The target is a TetR/AcrR family transcriptional regulator from Actinomycetes.

Target sequence: MHVRNNHAGGAEGRDAAGPRRSTQADRRARTRDALLASAARGLSRYGYANLVLEQVAKDAGYTRGALYHLFKDKQDLTLAVTEWVMDTWWREVGRSVEQESDPVAALLTLARGHAVYCRRDIARVAMALRLEFAGQDHPVGREVERKYQALIDRCAALIDAGREAGSIPDGPPTGAVALAFVGALEGTSIALAGQAPHDEELTARAVAGVLGLSPHTTIRRKAS

Starting minibinder: MTPKERKKIKKKLLKSYKASVAGVAGLLNQADGSDYSVELFLKAKKRLTEFYEFQLKKIKDAPN

Here is the predicted structure of the unmutated complex.
């Protein structure tokens, strides 16, 4: 069993006596997660073309062979990373946004949560891949572009809801405002370099300005 | 990289740059005429311009 060979030294008594299927599935899941996290860091730092799979495996504590056991090639690994990064964003940002019933609160929660998310080493992997594959017809490029457009569409829906409710003033076309909203998320990520706690507050201020909200709207809501 | 691919990348970079600048310009809408908000916007725009100029240079220097 490759778990016994995983440098545990003396991790010996798990042959026929242990919980075989669940233990193997757990080890495979931990290996997969570690490789995805390492690959996400490498993609964010070096890009797709410069990603070295041996280094990804080594940094995760595994061999290149262990990586190829789980992923067919660099493309397969990178597509899995894009899904993993978006699932992480959903847990840390997206879920909270979807639980907000007020469109302004949802948009501000998105902006603040995204700013905090951008402190991660891996936060720019989608943007980096979008730029690298721009102008190419590549499965990775198509996937990150689709996810980017889905975020824009979601922001547009929230802006429309806020305008219908009267909590976001009328103004430029919703599509343009949604692009500028996502542009603020990306732009403050580049410009502020994750400087806590100002990254969160200045991102919220930028998007409030994009939406046409008053300067006091970015103060976090309290029960009155 | 073909000339057609190079043109598509440049177009997408310009669109991304414009969206980012428009986004950080929201800081100006939150300003009450204070020099701080204007200076913060100008610093952010300068960093964005430098970032996107670097991406454009990579496209211009890429082999055909």
């Amino acid at each position: 069993m490759h778990v016994r060979n995983n440098h545990a030294g003396g991790a010996e008594g798990r042959d026929a006596a242990g919980p075989r299927r669940s233990t193997q599935a757990d080890r495979r899941a931990r290996t997969r997660d570690a490789l995805l996290a390492s690959a996400a860091r490498g993609l964010s730092r070096y890009g797709y073309a410069n990603l070295v799979l041996e280094q990804v495996a080594k940094d995760a504590g595994y061999t290149r062979g262990a990586l190829y056991h789980l992923f067919k090639d660099k493309q397969d690994l990178t597509l899995a990373v894009t899904e993993w990064v978006m699932d992480t964003w959903w847990r840390e940002v997206g879920r909270s946004v979807e639980q907000e019933s007020d469109p302004v609160a949802a948009l501000l929660t998105l902006a603040r949560g995204h700013a905090v998310y951008c402190r991660r080493d891996i936060a720019r992997v989608a943007m980096a891949l979008r730029l690298e594959f721009a102008g190419q017809d590549h499965p990775v490029g198509r996937e990150v572009e689709r996810k980017y457009q889905a975020l824009i569409d979601r922001c547009a829906a929230l802006i429309d809801a806020g305008r219908e409710a009267g909590s976001i003033p009328d103004g430029p076309p919703t599509g343009a405002v949604a692009l500028a909203f996502v542009g603020a998320l990306e732009g403050t990520s580049i410009a502020l370099a994750g400087q806590a706690p100002h990254d969160e507050e200045l991102t919220a201020r930028a998007v409030a300005g994009v939406l046409g909200l008053s300067p006091h709207t970015t103060i976090r809501r309290k029960a009155s | 990289m073909t000339p057609k691919e190079r043109k598509k990348i440049k177009k997408k970079l310009l669109k991304s740059y414009k969206a980012s600048v428009a986004g950080v310009a929201g800081l100006l809408n939150q300003a009450d005429g204070s020099d701080y908000s204007v200076e913060l916007f100008l610093k952010a725009k300068k960093r964005l311009t430098e970032f996107y100029e670097f991406q454009l240079k990579k496209i211009k220097d890429a082999p055909n």

All structures and shifts in binding described here are computed predictions rather than measurements.

Problem: The binder's Gln30 rests against target Arg205, Ala208 and Gly209 and hydrogen-bonds to the backbone of Leu213. What does changing glutamine 30 to leucine do?

Solution: The mutant is predicted to bind more weakly, so the start remains the running best. Leu30 touches target Arg205 and Pro215, but its hydrocarbon side chain cannot make the hydrogen bond, a likely reason for the loss.

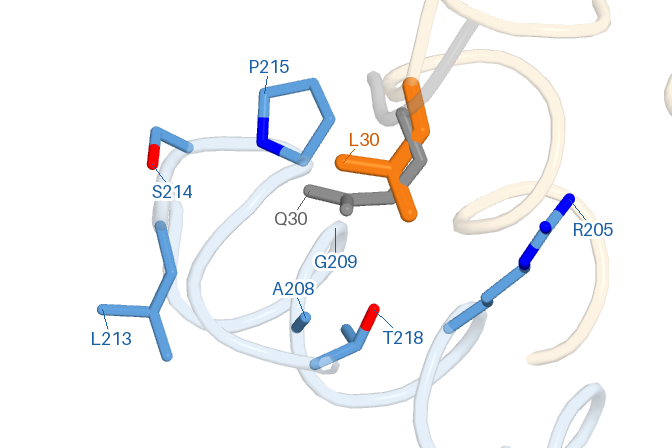
Glutamine 30 to leucine, with the old side chain gray, the new one orange, and target residues including Arg205, Leu213 and Pro215 blue. In every panel, a dashed line is a polar contact in that particular model; the text goes by what most predictions agree on, which may be fewer bonds.

Problem: Ser37, in the binder's second helix, has no steady contact with the target. How does serine 37 to leucine fare?

Solution: It brings a large predicted gain and becomes the running best. Leu37 only grazes target Leu202 and Arg205, but binder Gln30 adds a hydrogen bond to Arg205, and binder Asp32 meets target Pro215 and hydrogen-bonds to His216. Leucine favors helices more than serine does, and may help by settling this whole region.

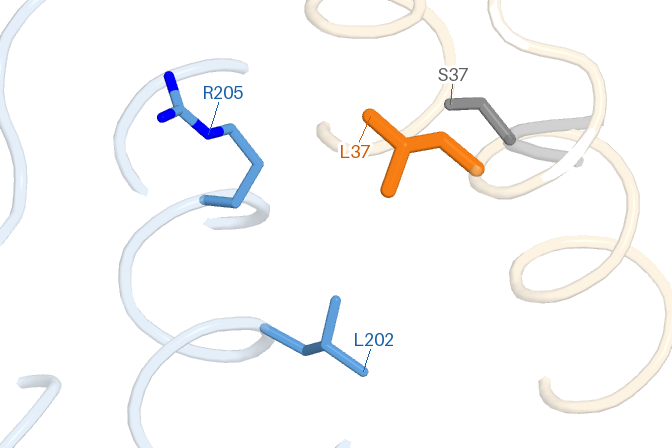
Serine 37 to leucine, beside target Leu202 and Arg205.

Problem: With Leu37 in place, binder Gln30 hydrogen-bonds to both target Arg205 and the Leu213 backbone. What does glutamine 30 to leucine do in this setting?

Solution: The predicted loss is large, and the change is dropped. The binder cannot be placed reliably on the target, so its new contacts are unknown, though removing those hydrogen bonds is a plausible cause.

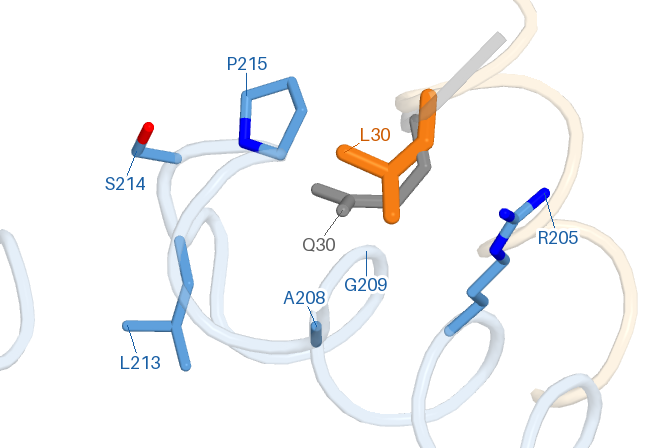
Glutamine 30 to leucine, with target Arg205, Gly209 and Leu213.

Problem: Phe51, in the binder's second helix, lies against target Leu131 and Ile190. What follows from changing phenylalanine 51 to leucine?

Solution: Predicted binding is about the same, and Phe51 stays. Leu51 loses Leu131 but still reaches Ile190, suggesting that a smaller hydrophobic side chain is enough for this greasy patch.

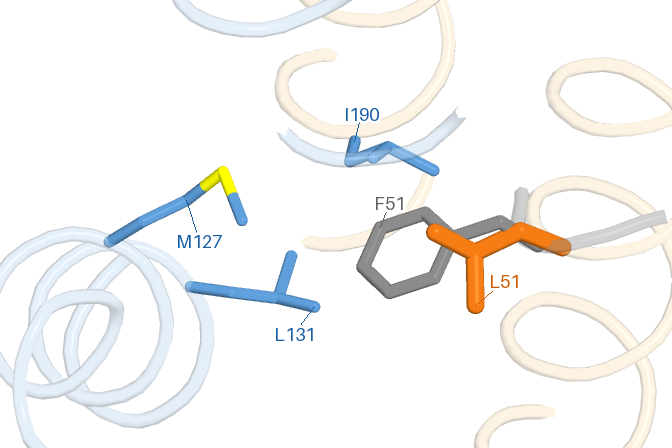
Phenylalanine 51 to leucine, near target Met127, Leu131 and Ile190.

Problem: Glu5, in the binder's first helix, brushes target Gly135, while binder Phe51 covers target Leu131 and Ile190. What if glutamate 5 to phenylalanine is paired with phenylalanine 51 to tyrosine?

Solution: The pair is computed to be strongly unfavorable and is set aside. Phe5 meets target Gly135 and Gln136, Tyr51 keeps the old ring's partners, and binder Ala19 loses target Leu179. A hydroxyl on a hydrophobic patch could be costly, but neither change can be blamed alone.

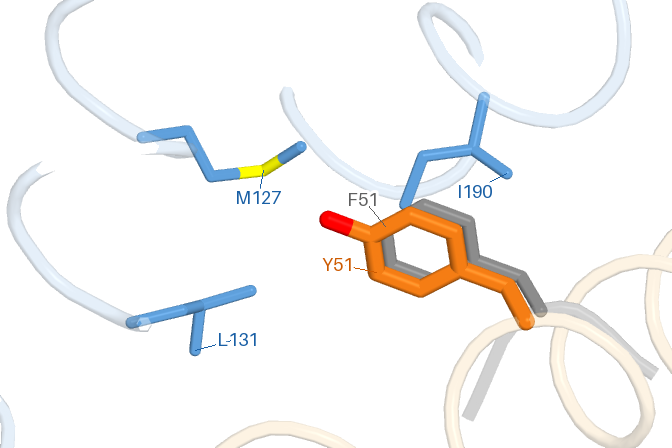
Phenylalanine 51 to tyrosine, near target Met127, Leu131 and Ile190.

Problem: Ser16, in the binder's first helix, lightly touches target Arg130, Leu131 and Glu186, and Arg47, in its second, leans on target Ala191. What comes of serine 16 to arginine with arginine 47 to lysine?

Solution: There is little predicted difference, and neither is kept. Arg16 forms a salt bridge with target Glu145 but presses against the positive Arg130, so attraction and repulsion may cancel. Lys47 stays on Ala191 and hydrogen-bonds to its backbone.

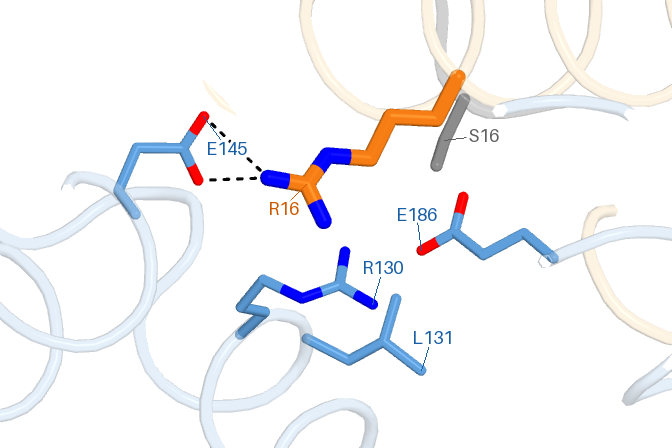
Serine 16 to arginine, among target Arg130, Leu131, Glu145 and Glu186.

Problem: Binder Gln30 still links target Arg205 and the Leu213 backbone through hydrogen bonds. How does glutamine 30 to methionine compare?

Solution: This mutant is predicted to bind far more weakly, so Gln30 stays. Met30 lies along target Ala208, Gly209, Ser214 and Pro215 without either bond. Methionine is close to glutamine in size, so its result, like leucine's, suggests that the polar amide is what matters.

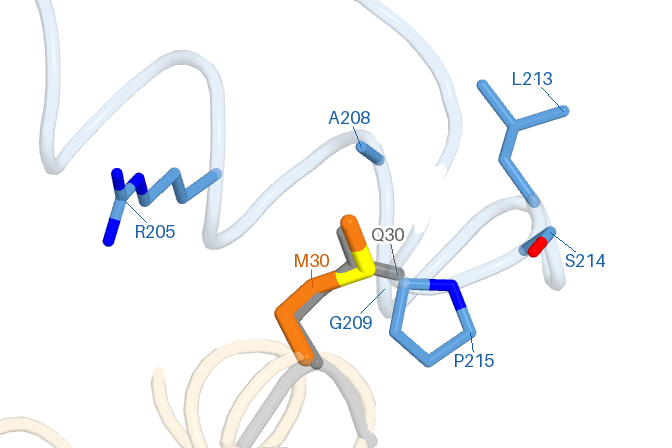
Glutamine 30 to methionine, with target Arg205, Ala208, Gly209, Leu213 and Pro215.

Problem: Gly23, in the binder's first helix, skims target Ala180, Gly183, Ala184, Ala206 and Val210. What is the effect of glycine 23 to isoleucine?

Solution: A large predicted loss leaves the running best as it was. Ile23 contacts target Ala184, and the binder shifts. Its Tyr36 and Leu40 reach target His198, while its Ala19 and Val24 lose their packing and its Asn29 loses a hydrogen bond to target Gly209. The helices probably approach too closely here to admit a branched side chain.

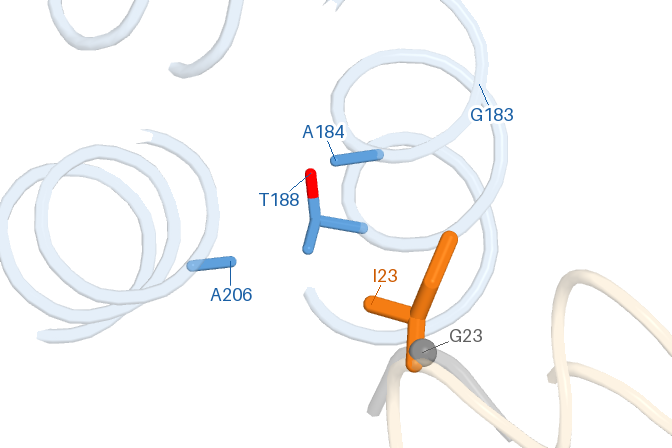
Glycine 23 to isoleucine, with the old binder laid onto the new pose, near target Gly183, Ala184, Thr188 and Ala206.

Problem: Leu40, in the binder's second helix, sits against target Leu202. What happens on changing leucine 40 to glutamate?

Solution: The mutant is predicted to bind more tightly and becomes the running best. Glu40 keeps the Leu202 contact and hydrogen-bonds to target His198. Binder Tyr36 also bonds to His198, and binder Leu27 reaches Leu202. Glutamate seems to suit this mixed surface, offering a carbon stem to the leucine and a polar tip to the histidine.

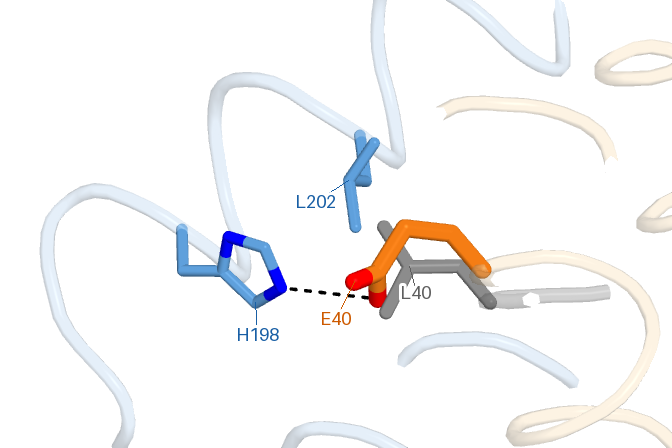
Leucine 40 to glutamate, beside target His198 and Leu202.

Problem: Leu13, in the binder's first helix, contacts target Leu131. What does leucine 13 to phenylalanine do?

Solution: Computed binding hardly moves, and Leu13 is retained. The ring adds target Ala134, but binder Glu5 slips off target Gly135 and binder Glu40 loses its bond to His198. These effects may offset one another.

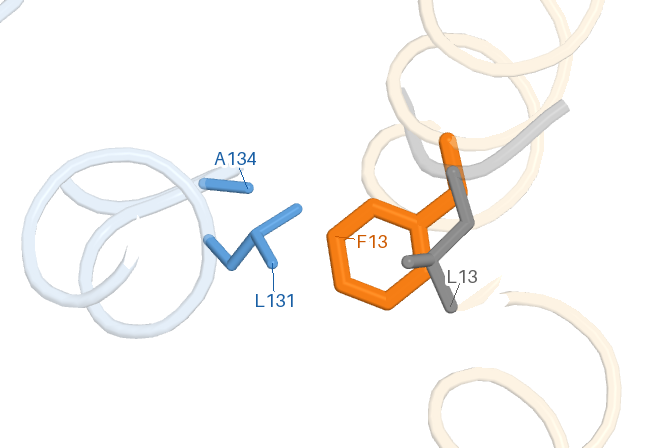
Leucine 13 to phenylalanine, beside target Leu131 and Ala134.

Problem: Binder Glu5 now rests on target Gly135, and binder Gly23 faintly touches the target surface around Gly183 and Ala184. How do glutamate 5 to aspartate and glycine 23 to asparagine fare together?

Solution: They give a large predicted loss and are discarded. No trustworthy bound arrangement emerges, so there are no contacts to read. Crowding at position 23 would fit the isoleucine result, although Asp5 may contribute too.

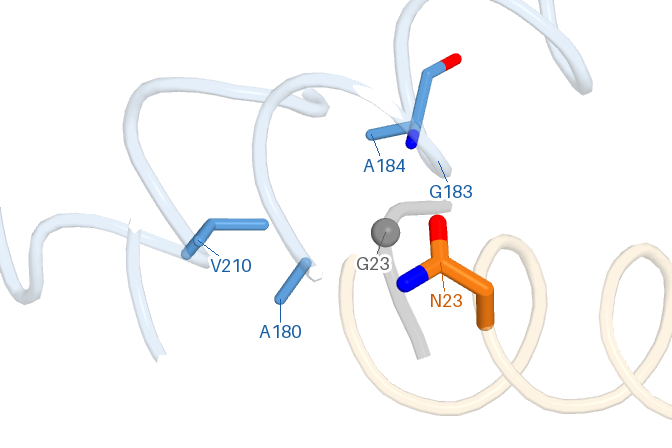
Glycine 23 to asparagine, with target Ala180, Gly183, Ala184 and Val210.

Problem: In the binder's first helix, Ile9 contacts target Ala134 and Gly135, and Ser20 just reaches target Gly183, Glu186 and Gly187. What about isoleucine 9 to alanine with serine 20 to tryptophan?

Solution: The pair is computed to be favorable, and both changes enter the running best. Trp20 spreads over target Leu131, Gly183, Glu186, Gly187 and Ile190 and hydrogen-bonds to Glu186. Ala9 keeps Ala134, and binder Met1 picks up target Gln136. The target's glycines probably leave a hollow for the broad ring, though no mutant separates its effect from that of Ala9.

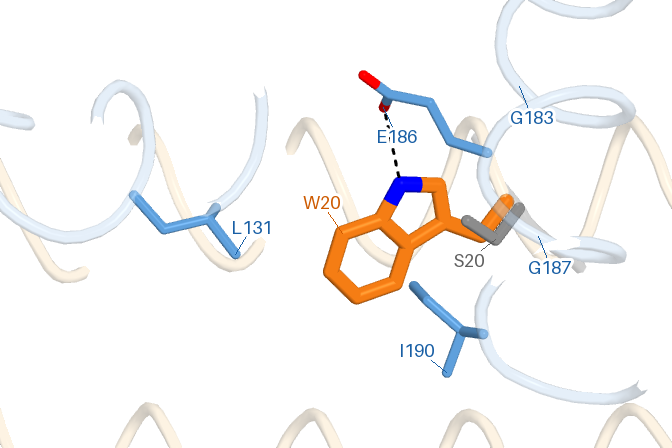
Serine 20 to tryptophan, with target Leu131, Gly183, Glu186, Gly187 and Ile190.

Problem: Lys60, near the end of the binder's second helix, has no lasting target contact. Does changing lysine 60 to glutamate matter?

Solution: The prediction is essentially unchanged, and Lys60 stays. Glu60 also finds no steady partner, so the reversed charge is probably too distant to count.

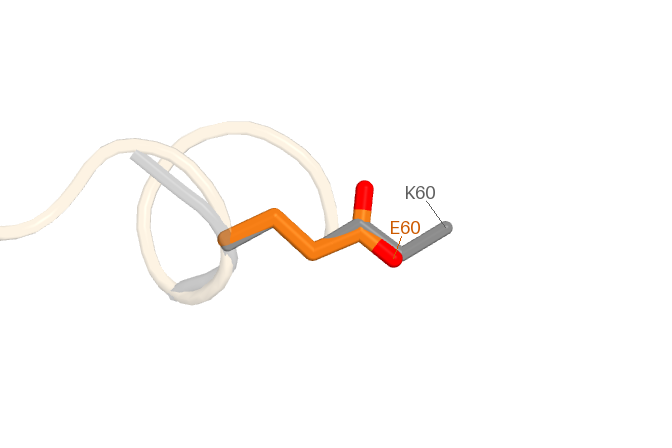
Lysine 60 to glutamate, with no target residue close enough to draw.

Problem: In the running best, binder Ser16 hydrogen-bonds to target Arg130. What results from serine 16 to glutamate?

Solution: Predicted binding stays level, so the change is not kept. Glu16 forms a salt bridge with Arg130, and binder Lys12 forms one with target Glu145. However, Glu16 also sits near the negative target Glu186. As with arginine here, a like-charged neighbor may cancel the benefit.

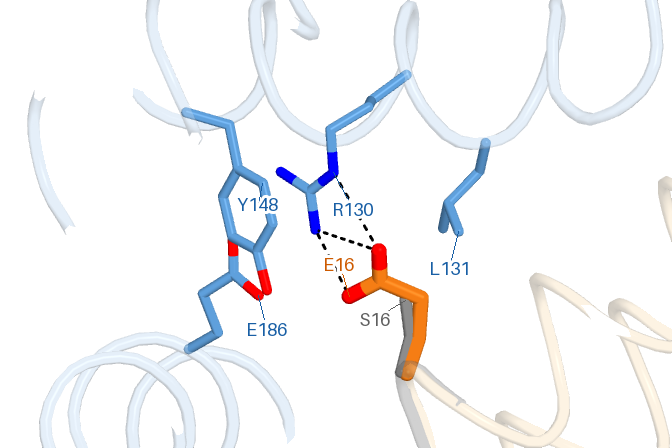
Serine 16 to glutamate, among target Arg130, Leu131, Tyr148 and Glu186.

Problem: Asp32, in the binder's loop, touches target Pro215 and hydrogen-bonds to His216, while Ala44, in its second helix, grazes target Ala191. What do aspartate 32 to asparagine and alanine 44 to leucine do?

Solution: Together they are computed to be roughly neutral, and neither is carried forward. Asn32 keeps Pro215 but loses the hydrogen bond, while Leu44 nestles against target Ala191 and Leu192. Added packing may compensate for the lost bond, or both may matter little.

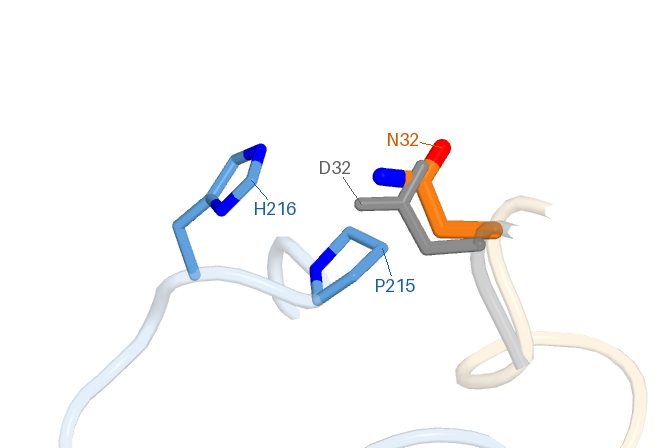
Aspartate 32 to asparagine, beside target Pro215 and His216.

Problem: Tyr36, in the binder's second helix, now makes only glancing contact with target His198 and Leu202. How does tyrosine 36 to aspartate turn out?

Solution: No clear gain or loss is predicted, and Tyr36 remains. Asp36 has no steady target contact, and binder Leu27 loses Leu202, which suggests that the ring contributes little at this stage.

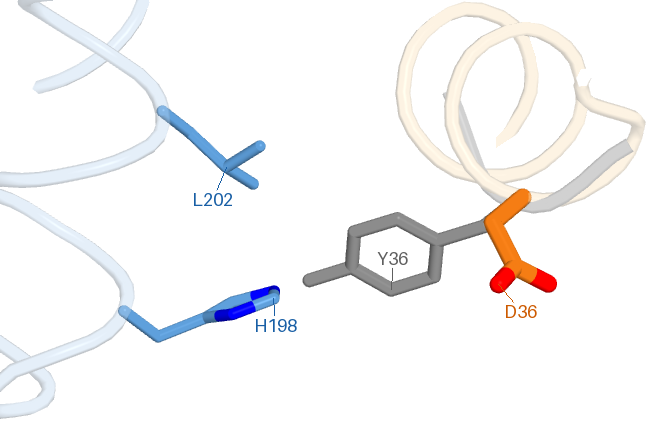
Tyrosine 36 to aspartate, near target His198 and Leu202.

Problem: Binder Val24 sits on target Gly187, and binder Arg47 touches target Ala191 and hydrogen-bonds to its backbone. What is the effect of valine 24 to isoleucine with arginine 47 to leucine?

Solution: The mutant is expected to bind about as well as the running best, which stands. Ile24 and Leu47 keep the same packing partners. The backbone hydrogen bond disappears, so it seems dispensable, at least in this pairing.

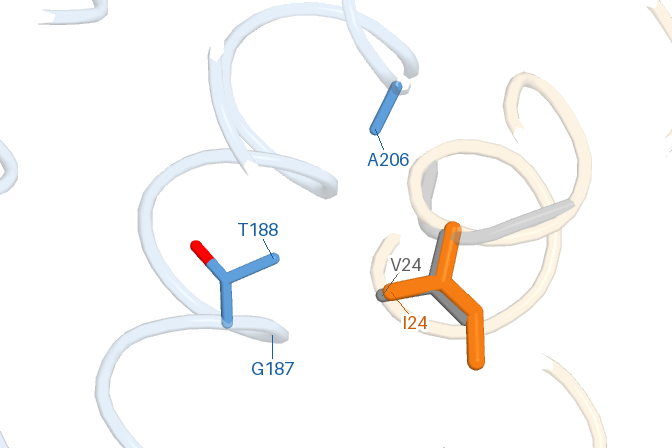
Valine 24 to isoleucine, near target Gly187, Thr188 and Ala206.

Problem: Binder Glu5 lies against target Gly135, and binder Ser16 hydrogen-bonds to target Arg130. What comes of glutamate 5 to glutamine with serine 16 to tryptophan?

Solution: The computed result is a near tie, and neither change is adopted. Gln5 keeps Gly135, and Trp16 covers target Arg130, Leu131 and Ala134. Meanwhile binder Trp20 trades target Leu131 for Met127, and binder Met1 and Ala19 lose their contacts. The extra ring appears to redistribute packing more than add to it.

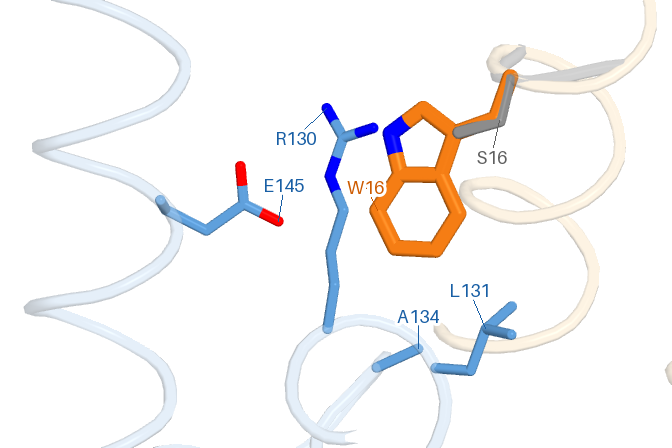
Serine 16 to tryptophan, among target Arg130, Leu131, Ala134 and Glu145.

The best design overall combines serine 37 to leucine, leucine 40 to glutamate, isoleucine 9 to alanine and serine 20 to tryptophan. It is predicted to bind far more tightly than the start, and its interface is modelled with confidence.

Final sequence: MTPKERKKAKKKLLKSYKAWVAGVAGLLNQADGSDYLVEEFLKAKKRLTEFYEFQLKKIKDAPN

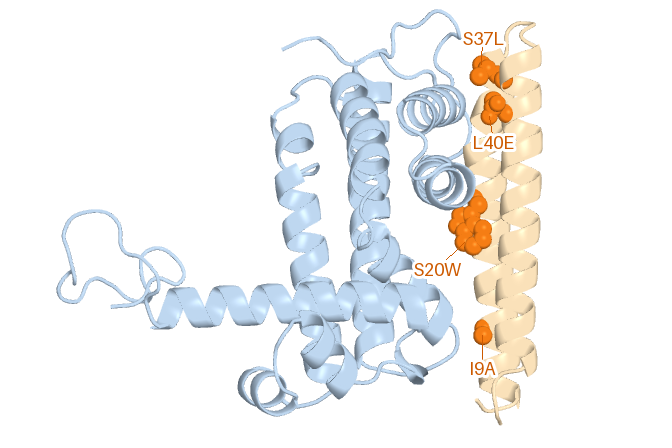
The whole final complex, with the target pale blue, the binder pale orange, and side chains that differ from the start as orange spheres.

Against this target, the predictions favor a binder with glutamine at position 30, hydrogen-bonding to target Arg205 and the Leu213 backbone, and leucine at 37 beside that same arginine. They prefer glutamate to leucine at 40, next to target Leu202, although its bond to His198 does not persist in the final model. They also favor tryptophan at 20, tested only with alanine at 9, lying across target Gly183 and Gly187. Binder Val24, Leu27, Leu48 and Phe51 supply the surrounding hydrophobic contact, with leucine about as good at 51.

The changes to avoid, by these predictions, are hydrophobic replacements for Gln30, bulky side chains in place of Gly23, and the pairing of Phe5 with Tyr51. New salt bridges from position 16 bring no clear computed benefit, probably because the target presents both charges there, and the changes tried at binder positions 13, 36, 47 and 60 make little predicted difference.